# Nanobody variants against a CheW-like domain-containing protein

The target was a CheW-like domain-containing protein from Thermodesulfobacterium.

Target sequence: MKRIGSLQNFITVLPSNEKFLVLIDYPQLIDLEKLLKVKLGVTHEKKKRPAILWKEAEESKEFFYLVFLTASKKTSVSVDLDFCPNKNSLCKKFWFYRNSYVFQTLDQKLLAVKIKDVALISKIIYCGFCEDLDHLNKMNFIEI

Starting nanobody, numbered sequentially rather than by an antibody scheme: EVQLVESGGGLVQAGGSLRLSCVASGITLKRDILAWYRQPPGNERDWVATIYKENTDYADSVKGRFTVSRDNAKNTLYLQMNSLEPEDTATYYCWDLNNDIWGQGTLVTVSS

Co-folded model of the target and the binder:
């Protein structure tokens, strides 16, 4: 990945409380697996995982929310990616026309994360703008 | 029919200034995330600046010297480059992230 779509180049200009489709590449997935002590389904070095990202400003601090997605139809919260219609060329390879679900850990918990340190997400790839995903706001976030 | 066209590049002495323009046709830039990238000879494209609405950000190497701006009436993205250094020599590209369209680039050469 040549960094052209890296979130670090856009994160400060993105508006608060708007949701974005992002793509987490293999090197970052391994780092996140170690940090969160979970398995993210990384079976090969080309594995990528979609997620929904937004930021929230509270006084002088920003927090970042990351909700991991999967195609598995287990009993999970659905995310209709038709609400993320415009995807840039860095993400075109991935089929985003089917419903997705919030990723579940092996112990069946929904994987949603609240992040203070922007360095943890700086290399995630921005894909496109999303609407109508406000139901994700009320998930139980793991703070890291 | 949809395109971005950069202009304003050229040869300039170190310490000088240039203003690059990126004019869009077939799309409207007003609500888009827009960026400038540059490609030094023989290297990969490097991020320079991003603008979305009134919000801007810059690579550390250009902060304080470069200013990105937009004129919605002219559907044009600008990069004002001041205090140019030989290390700024590159082909400069504009990118509309929402439509995933790149310009063809404009060459800036900064001589010592």
């Amino acid at each position: 990945m040549k960094r052209i779509g890296s979130l670090q180049n856009f994160i400060t200009v993105l508006p608060s409380n708007e949701k974005f489709l992002v793509l987490i590449d293999y090197p970052q997935l391994i780092d996140l697996e170690k940090l969160l002590k979970v398995k993210l389904g990384v079976t090969h070095e080309k594995k990528k995982r979609p997620a929904i990202l937004w930021k929230e400003a509270e006084e002088s601090k920003e927090f970042f929310y990351l909700v991991f997605l999967t195609a598995s139809k287990k009993t999970s919260v659905s995310v209709d990616l038709d609400f993320c219609p415009n995807k840039n060329s860095l993400c075109k390879k991935f089929w985003f026309y089917r419903n997705s679900y919030v990723f579940q850990t092996l112990d069946q918990k929904l994987l949603a994360v609240k992040i203070k340190d922007v360095a943890l997400i700086s290399k995630i790839i921005y894909c496109g703008f999303c609407e109508d995903l406000d139901h994700l706001n009320k998930m139980n976030f793991i703070e890291i | 029919e949809v395109q971005l066209v950069e202009s304003g590049g050229g040869l300039v002495q170190a310490g000088g200034s240039l203003r690059l323009s990126c004019v869009a046709s077939g799309i409207t830039l007003k609500r888009d995330i827009l960026a400038w990238y540059r490609q030094p000879p023989g290297n990969e494209r490097d991020w320079v600046a991003t603008i979305y609405k009134e919000n801007t950000d810059y690579a550390d190497s250009v902060k304080g010297r470069f200013t990105v701006s937009r004129d919605n009436a002219k559907n044009t993205l600008y990069l004002q480059m001041n205090s140019l250094e030989p290390e700024d020599t590159a082909t400069y590209y504009c990118w509309d992230l929402n439509n995933d369209i790149w310009g063809q680039g404009t060459l800036v050469t900064v001589s010592s």

All structures and outcomes described here were computed, and none was measured experimentally.

## 1. I33V

Ile33 in CDR1 lay against the target's Phe10 and Tyr126. With valine there, the variant ranked lower than the starting design, which remained the template for further replacements. Its binding mode could not be modelled reliably. Valine may have been too short to reach both rings well.

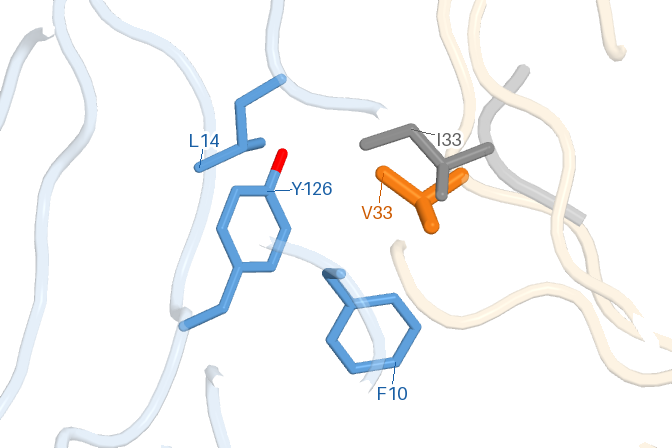
I33V beside target Phe10, Leu14 and Tyr126, with the old side chain in gray, the new one in orange and target residues in blue. Here and below, any dashes link polar atoms that lie close in one sampled model; the discussion ignores those that don't recur across predictions.

## 2. I33M

Methionine took the place of the same isoleucine beside target Phe10 and Tyr126. This replacement was predicted to stabilize the complex, and the variant became the template. Met33 touched the same two residues, so its longer, more flexible side chain probably fitted the rings better.

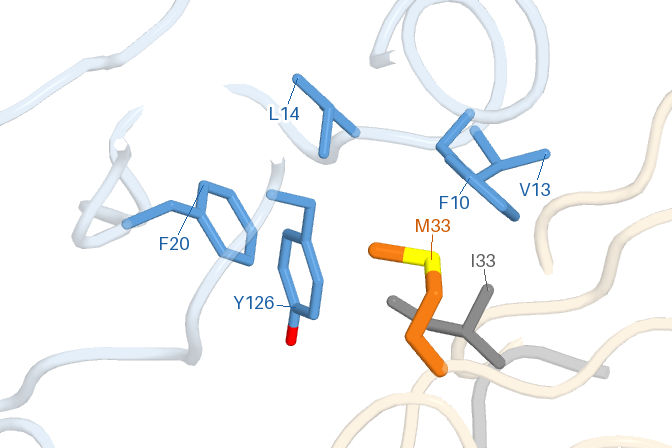
I33M with target Phe10, Leu14, Phe20 and Tyr126.

## 3. L97Y

Leu97 in CDR3 also rested on target Phe10 and Tyr126. Tyrosine ranked far lower and was discarded. It kept both contacts, hydrogen-bonded to the backbone of target Tyr126, and bonded through its own backbone to target Asn88. Binder Asp100 also reached target Leu90. These gains did not explain the result, although the ring may have crowded the site.

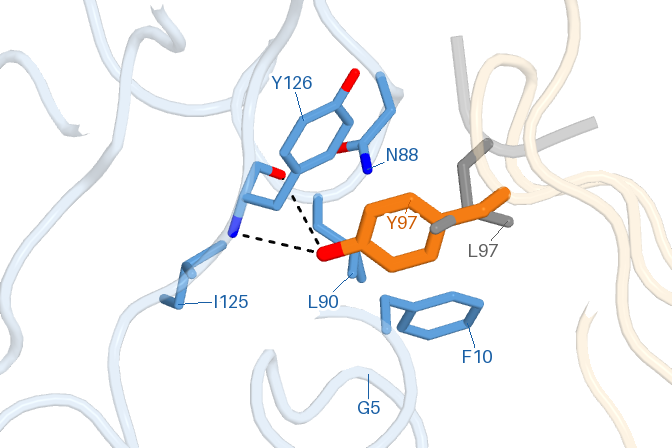
L97Y with target Phe10, Asn88 and Tyr126.

## 4. Y52W

Tyr52 in CDR2 covered target Val13, Pro15 and Phe20 and hydrogen-bonded to Glu18. Tryptophan was predicted to destabilize the complex severely, leaving the template unchanged. No dependable docked structure emerged. The bulkier ring, which lacks a hydroxyl, probably matched this partly polar site poorly.

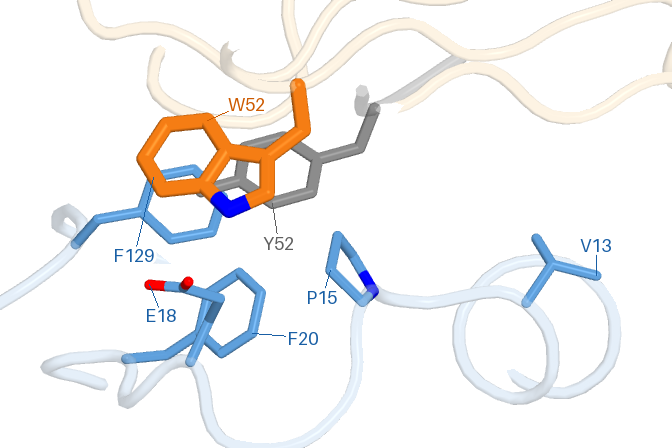
Y52W with target Val13, Pro15, Glu18 and Phe20.

## 5. T50P/N98S

Thr50 in CDR2 touched target Phe10 and Val13 and hydrogen-bonded to the backbone of Asn9. Asn98 in CDR3 only grazed target Lys87, Asn88, Tyr126 and Phe129. The variant ranked higher and became the template.

Pro50 gave up the hydrogen bond but kept both nonpolar contacts, while Ser98 remained peripheral. Elsewhere, binder Arg31 gained a salt bridge to target Glu18, and binder Met33 reached target Leu14 and Phe20. Framework Trp102 lost contact with target Ile4. A small shift may have seated CDR1 more closely, but neither replacement could be credited alone.

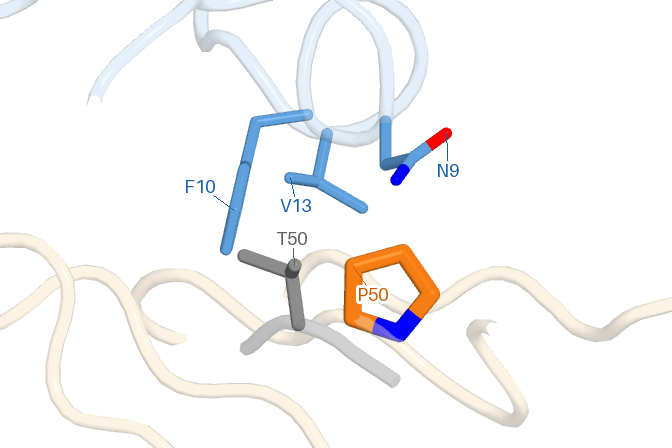
T50P with target Asn9, Phe10 and Val13.

## 6. D32N/T56S

Asp32 in CDR1 had no persistent target contact, and Thr56 in CDR2 only brushed target Val13. The ranking was essentially unchanged, and the template was retained. Asn32 and Ser56 were just as marginal to the interface, which probably explained the tolerance.

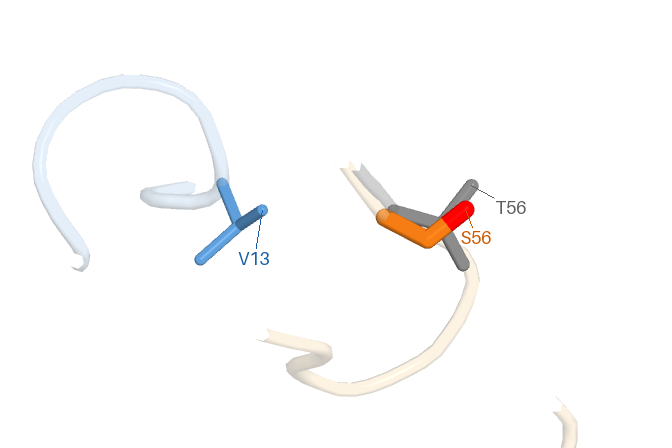
T56S beside target Val13.

## 7. T56S/D100I

Serine again replaced Thr56 near target Val13, while isoleucine replaced Asp100, a CDR3 residue hydrogen-bonded to target Ser89. This pair ranked far lower and was dropped. The nanobody could not be placed with certainty. Isoleucine cannot make the side-chain hydrogen bond, but whether that loss mattered was unresolved.

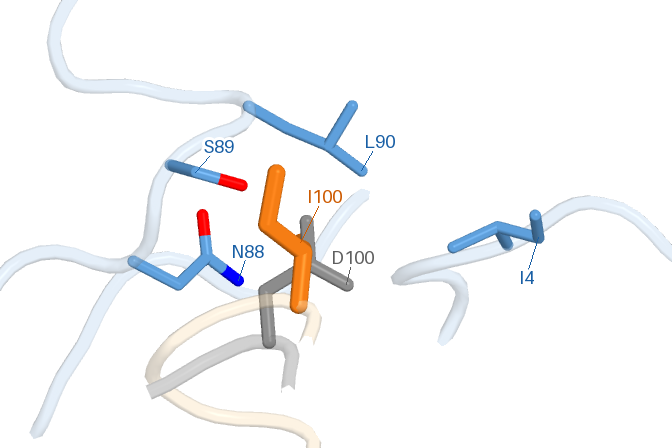
D100I, laid onto the template's pose, with target Ile4, Asn88, Ser89 and Leu90.

## 8. K53Y/S98Q

Lys53 in CDR2 formed a salt bridge with target Glu18, and Ser98 skimmed target Asn86, Asn88, Tyr126 and Cys127. Together the replacements were predicted to destabilize the complex, so neither was kept. Tyr53 hardly reached Glu18. Gln98 hydrogen-bonded to target Tyr126 and the Asn86 backbone and lay against Tyr126 and Phe129. Losing the charge pair may have outweighed these additions.

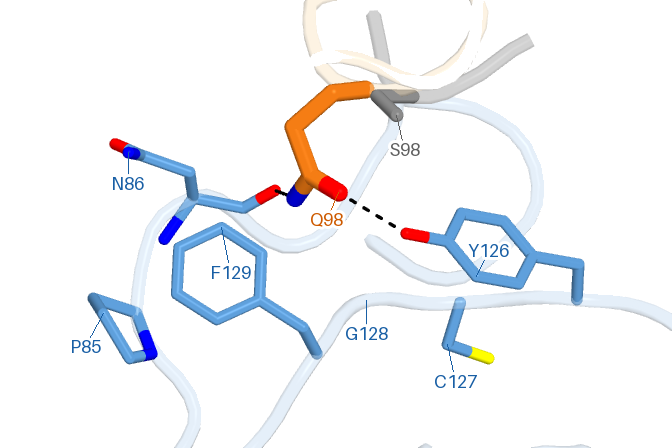
S98Q with target Asn86, Tyr126 and Phe129.

## 9. L34F/S98R

Leu34 in CDR1 made only glancing contact with target Phe10, and Ser98 sat at the interface rim. The variant ranked far below the template and was rejected.

Phe34 remained marginal, Arg98 met target Asn86 and Phe129, and binder Trp102 regained target Ile4. However, binder Arg31 lost target Glu18 and Phe129, and binder Met33 lost target Leu14. Arg98 may have displaced Arg31, or the larger Phe34 may have distorted CDR1.

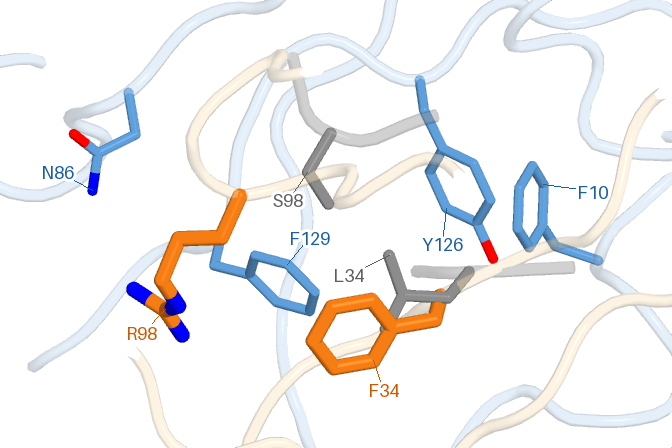
S98R and L34F with target Phe10, Asn86, Tyr126 and Phe129.

## 10. L97I

Leu97 now contacted target Gly5, Phe10 and Tyr126, and its backbone hydrogen-bonded to Asn88. Its isomer ranked lower, so leucine stayed. Ile97 retained only the two aromatic contacts. Binder Arg31 also lost target Glu18, and binder Met33 lost target Leu14. Branching closer to the backbone probably altered the fit, with effects extending to CDR1.

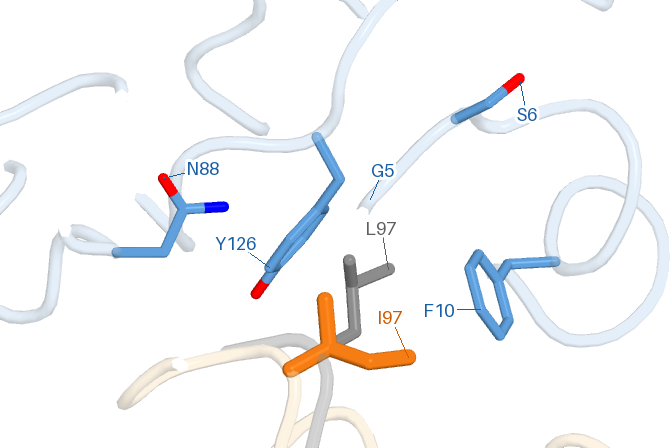
L97I with target Gly5, Phe10, Asn88 and Tyr126.

## 11. R31N/D100S

Arg31 in CDR1 formed salt bridges with target Glu18 and Glu131 and leaned on Phe129, while Asp100 bonded to target Ser89. The variant ranked about level with the template and was not adopted. Asn31 made no lasting contact, whereas Ser100 hydrogen-bonded to target Asn88 and touched Leu90. Either the salt bridges contributed little or the new contacts offset their loss.

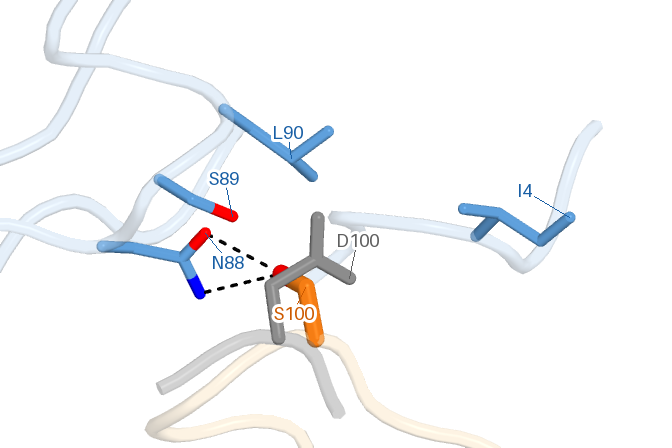
D100S with target Asn88, Ser89 and Leu90.

## 12. Y52F/N99W

Tyr52 lay across target Val13, Pro15, Glu18 and Phe20, hydrogen-bonding to the glutamate. Asn99 in CDR3 lightly touched target Asn88 and Ser89. A lower ranking left the template in place.

Phe52 kept the nonpolar contacts but lost Glu18, and Trp99 found no consistent partner. Binder Arg31 also lost target Glu18 and binder Leu97 lost target Gly5, although binder Trp102 regained target Ile4. The missing hydroxyl was a plausible cause, but Trp99 could also have contributed.

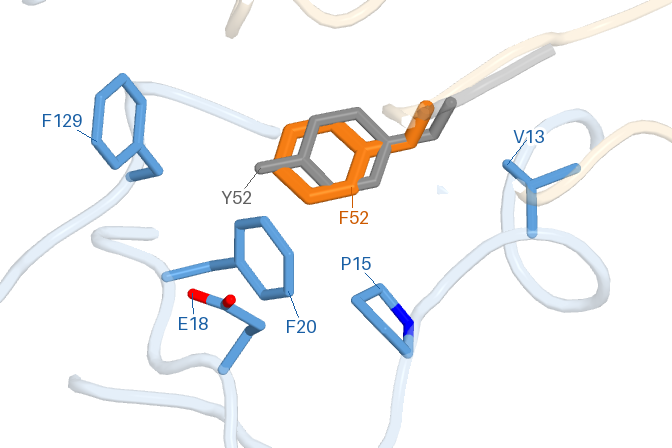
Y52F with target Val13, Pro15, Glu18 and Phe20.

## 13. A35Y/N55I

Ala35 in CDR1 sat against target Phe10. Asn55 in CDR2 touched target Val13 and hydrogen-bonded to its backbone. The pair was predicted to destabilize the complex greatly and was not carried forward. The modelled arrangement was unreliable. Tyrosine may have overfilled the space beside Phe10, and isoleucine could not supply the hydrogen bond.

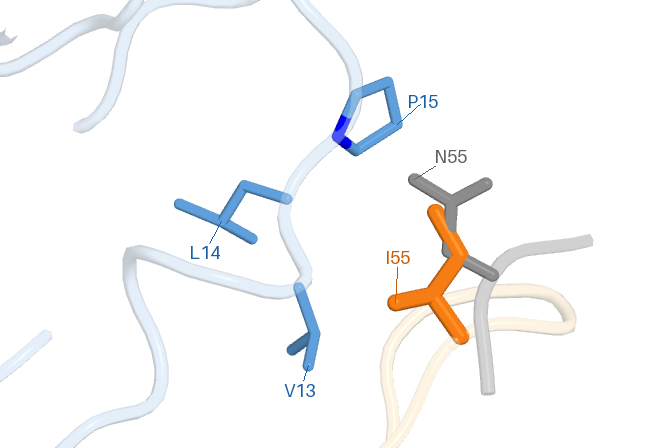
N55I with target Val13, Leu14 and Pro15.

## 14. D32N/D100I

Two earlier replacements were combined, at Asp32, which had no regular target partner, and Asp100, which bonded to target Ser89. This variant ranked higher and became the template.

Asn32 stayed clear of the target, while Ile100 nestled against target Ile4, Asn88 and Leu90. Exchanging a carboxylate for a hydrophobic group plausibly suited this largely nonpolar patch. Yet D100I had ranked far lower alongside T56S, and the contacts did not explain the difference, so the gain could be assigned only to the pair.

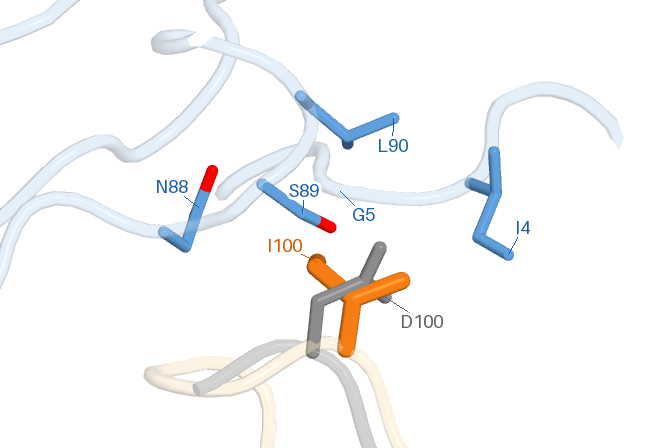
D100I with target Ile4, Asn88, Ser89 and Leu90.

## 15. L97D/S98F

Leu97 rested against target Gly5, Phe10 and Tyr126, with Ser98 loosely bordering target Asn86, Asn88 and Tyr126. Strong destabilization was predicted, and the variant was set aside. Asp97 kept Gly5 and Phe10 but lost Tyr126, and Phe98 contacted target Lys87. A charge in the aromatic patch was probably costly, though its effect was not separated from that of Phe98.

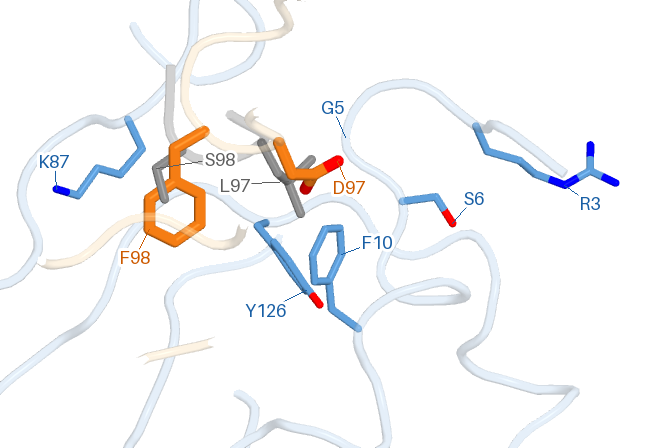
L97D and S98F with target Gly5, Phe10, Lys87 and Tyr126.

## 16. R31P/Y52E

Arg31 engaged target Glu18, Glu131 and Phe129, while Tyr52 spanned target Val13, Pro15, Glu18 and Phe20. The variant ranked far lower, and the template stood. No trustworthy binding mode was obtained. Glu52 may have repelled target Glu18, while proline removed a complementary charge and may have constrained CDR1.

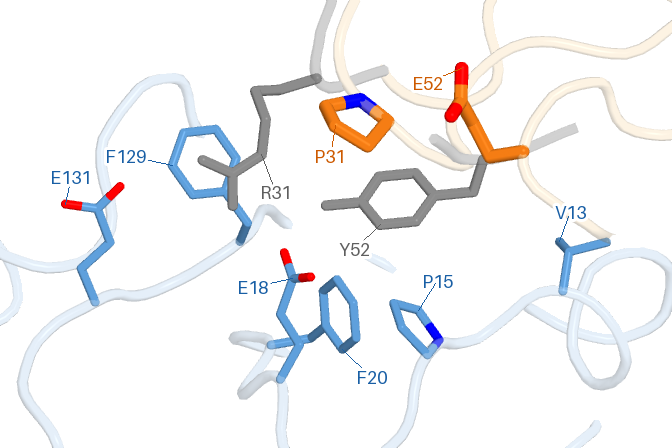
Y52E and R31P, laid onto the template's pose, with target Pro15, Glu18, Phe20 and Glu131.

## 17. Y52L/W95F

Leucine replaced Tyr52 over the same target patch, and phenylalanine replaced Trp95, a CDR3 residue contacting target Ile4 and Phe10. The replacements were predicted to destabilize the complex substantially and were discarded. The nanobody's placement was uncertain. Both new side chains were smaller and lacked hydrogen-bonding groups, so they may have left two sites poorly filled.

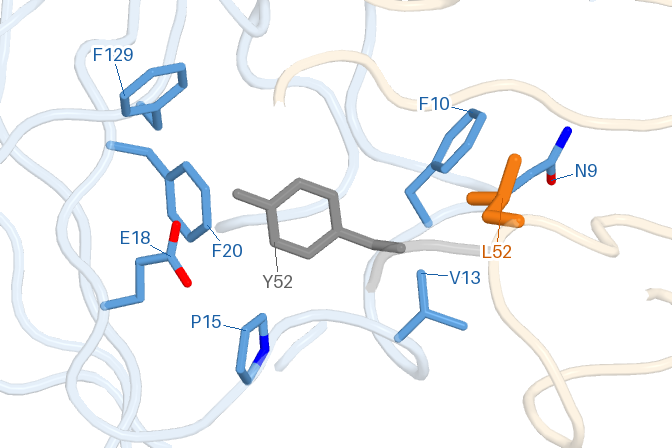
Y52L, laid onto the template's pose, with target Val13, Pro15, Glu18 and Phe20.

## 18. N99S

Asn99 made only faint contact with target Asn88 and Ser89. Serine left the ranking about the same, and the template was kept. Ser99 had no sustained target contact, suggesting that this position contributed little.

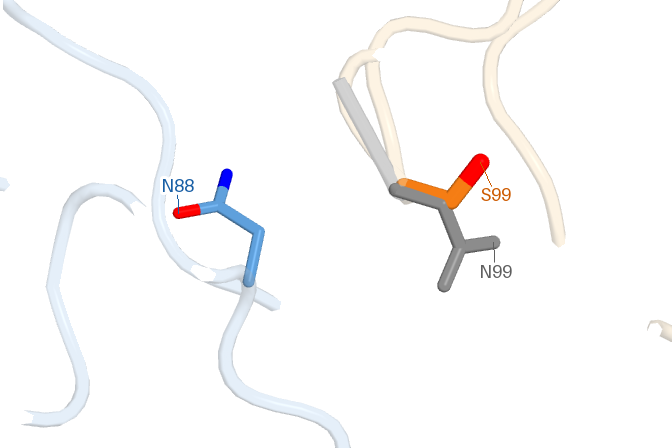
N99S near target Asn88.

## Final design

The best design was variant 14, carrying D32N/I33M/T50P/N98S/D100I. It ranked far higher than the starting nanobody, and its interface was predicted with confidence.

Final sequence: EVQLVESGGGLVQAGGSLRLSCVASGITLKRNMLAWYRQPPGNERDWVAPIYKENTDYADSVKGRFTVSRDNAKNTLYLQMNSLEPEDTATYYCWDLSNIIWGQGTLVTVSS

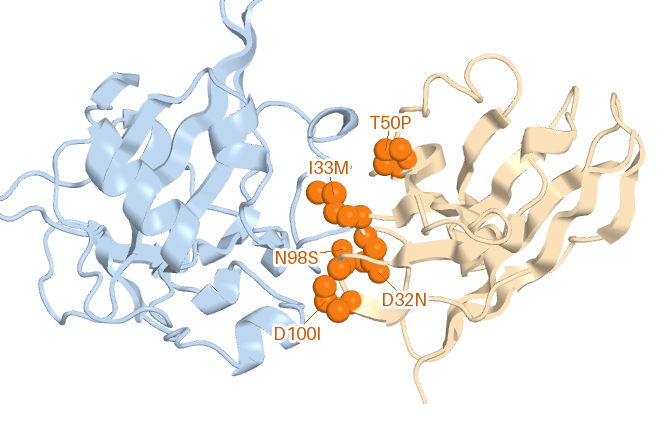
The final complex, with the target in pale blue, the binder in pale orange and side chains that differ from the start as orange spheres.

## What the predictions favored

The interface centered on target Phe10, surrounded by binder Met33, Ala35, Pro50, Trp95 and Leu97, with Met33 and Leu97 also covering target Tyr126. The predictions favored closely fitting nonpolar side chains here. Methionine surpassed isoleucine and valine at 33, and leucine surpassed isoleucine and tyrosine at 97. Ile100 covered target Ile4 and Leu90, although its benefit depended on the accompanying replacement.

Along target Val13, Pro15, Glu18 and Phe20, the predictions favored binder Tyr52, which combined an aromatic ring with a hydrogen bond to the glutamate. Binder Lys53 and Arg31 supplied complementary charge, though Arg31 was replaceable in one pair. Framework Tyr37 and CDR2 residues Asn55 and Asp57 hydrogen-bonded to target Asn9, the Val13 backbone and Thr12, respectively.

Small polar replacements were tolerated at binder positions 32, 56 and 99 in some contexts. The predictions argued most directly against shortening residue 33, reshaping Leu97 or enlarging Tyr52. Paired replacements also cautioned against acidic residues at 52 or 97, bulk at 35 or 98, and removing the charge at 53.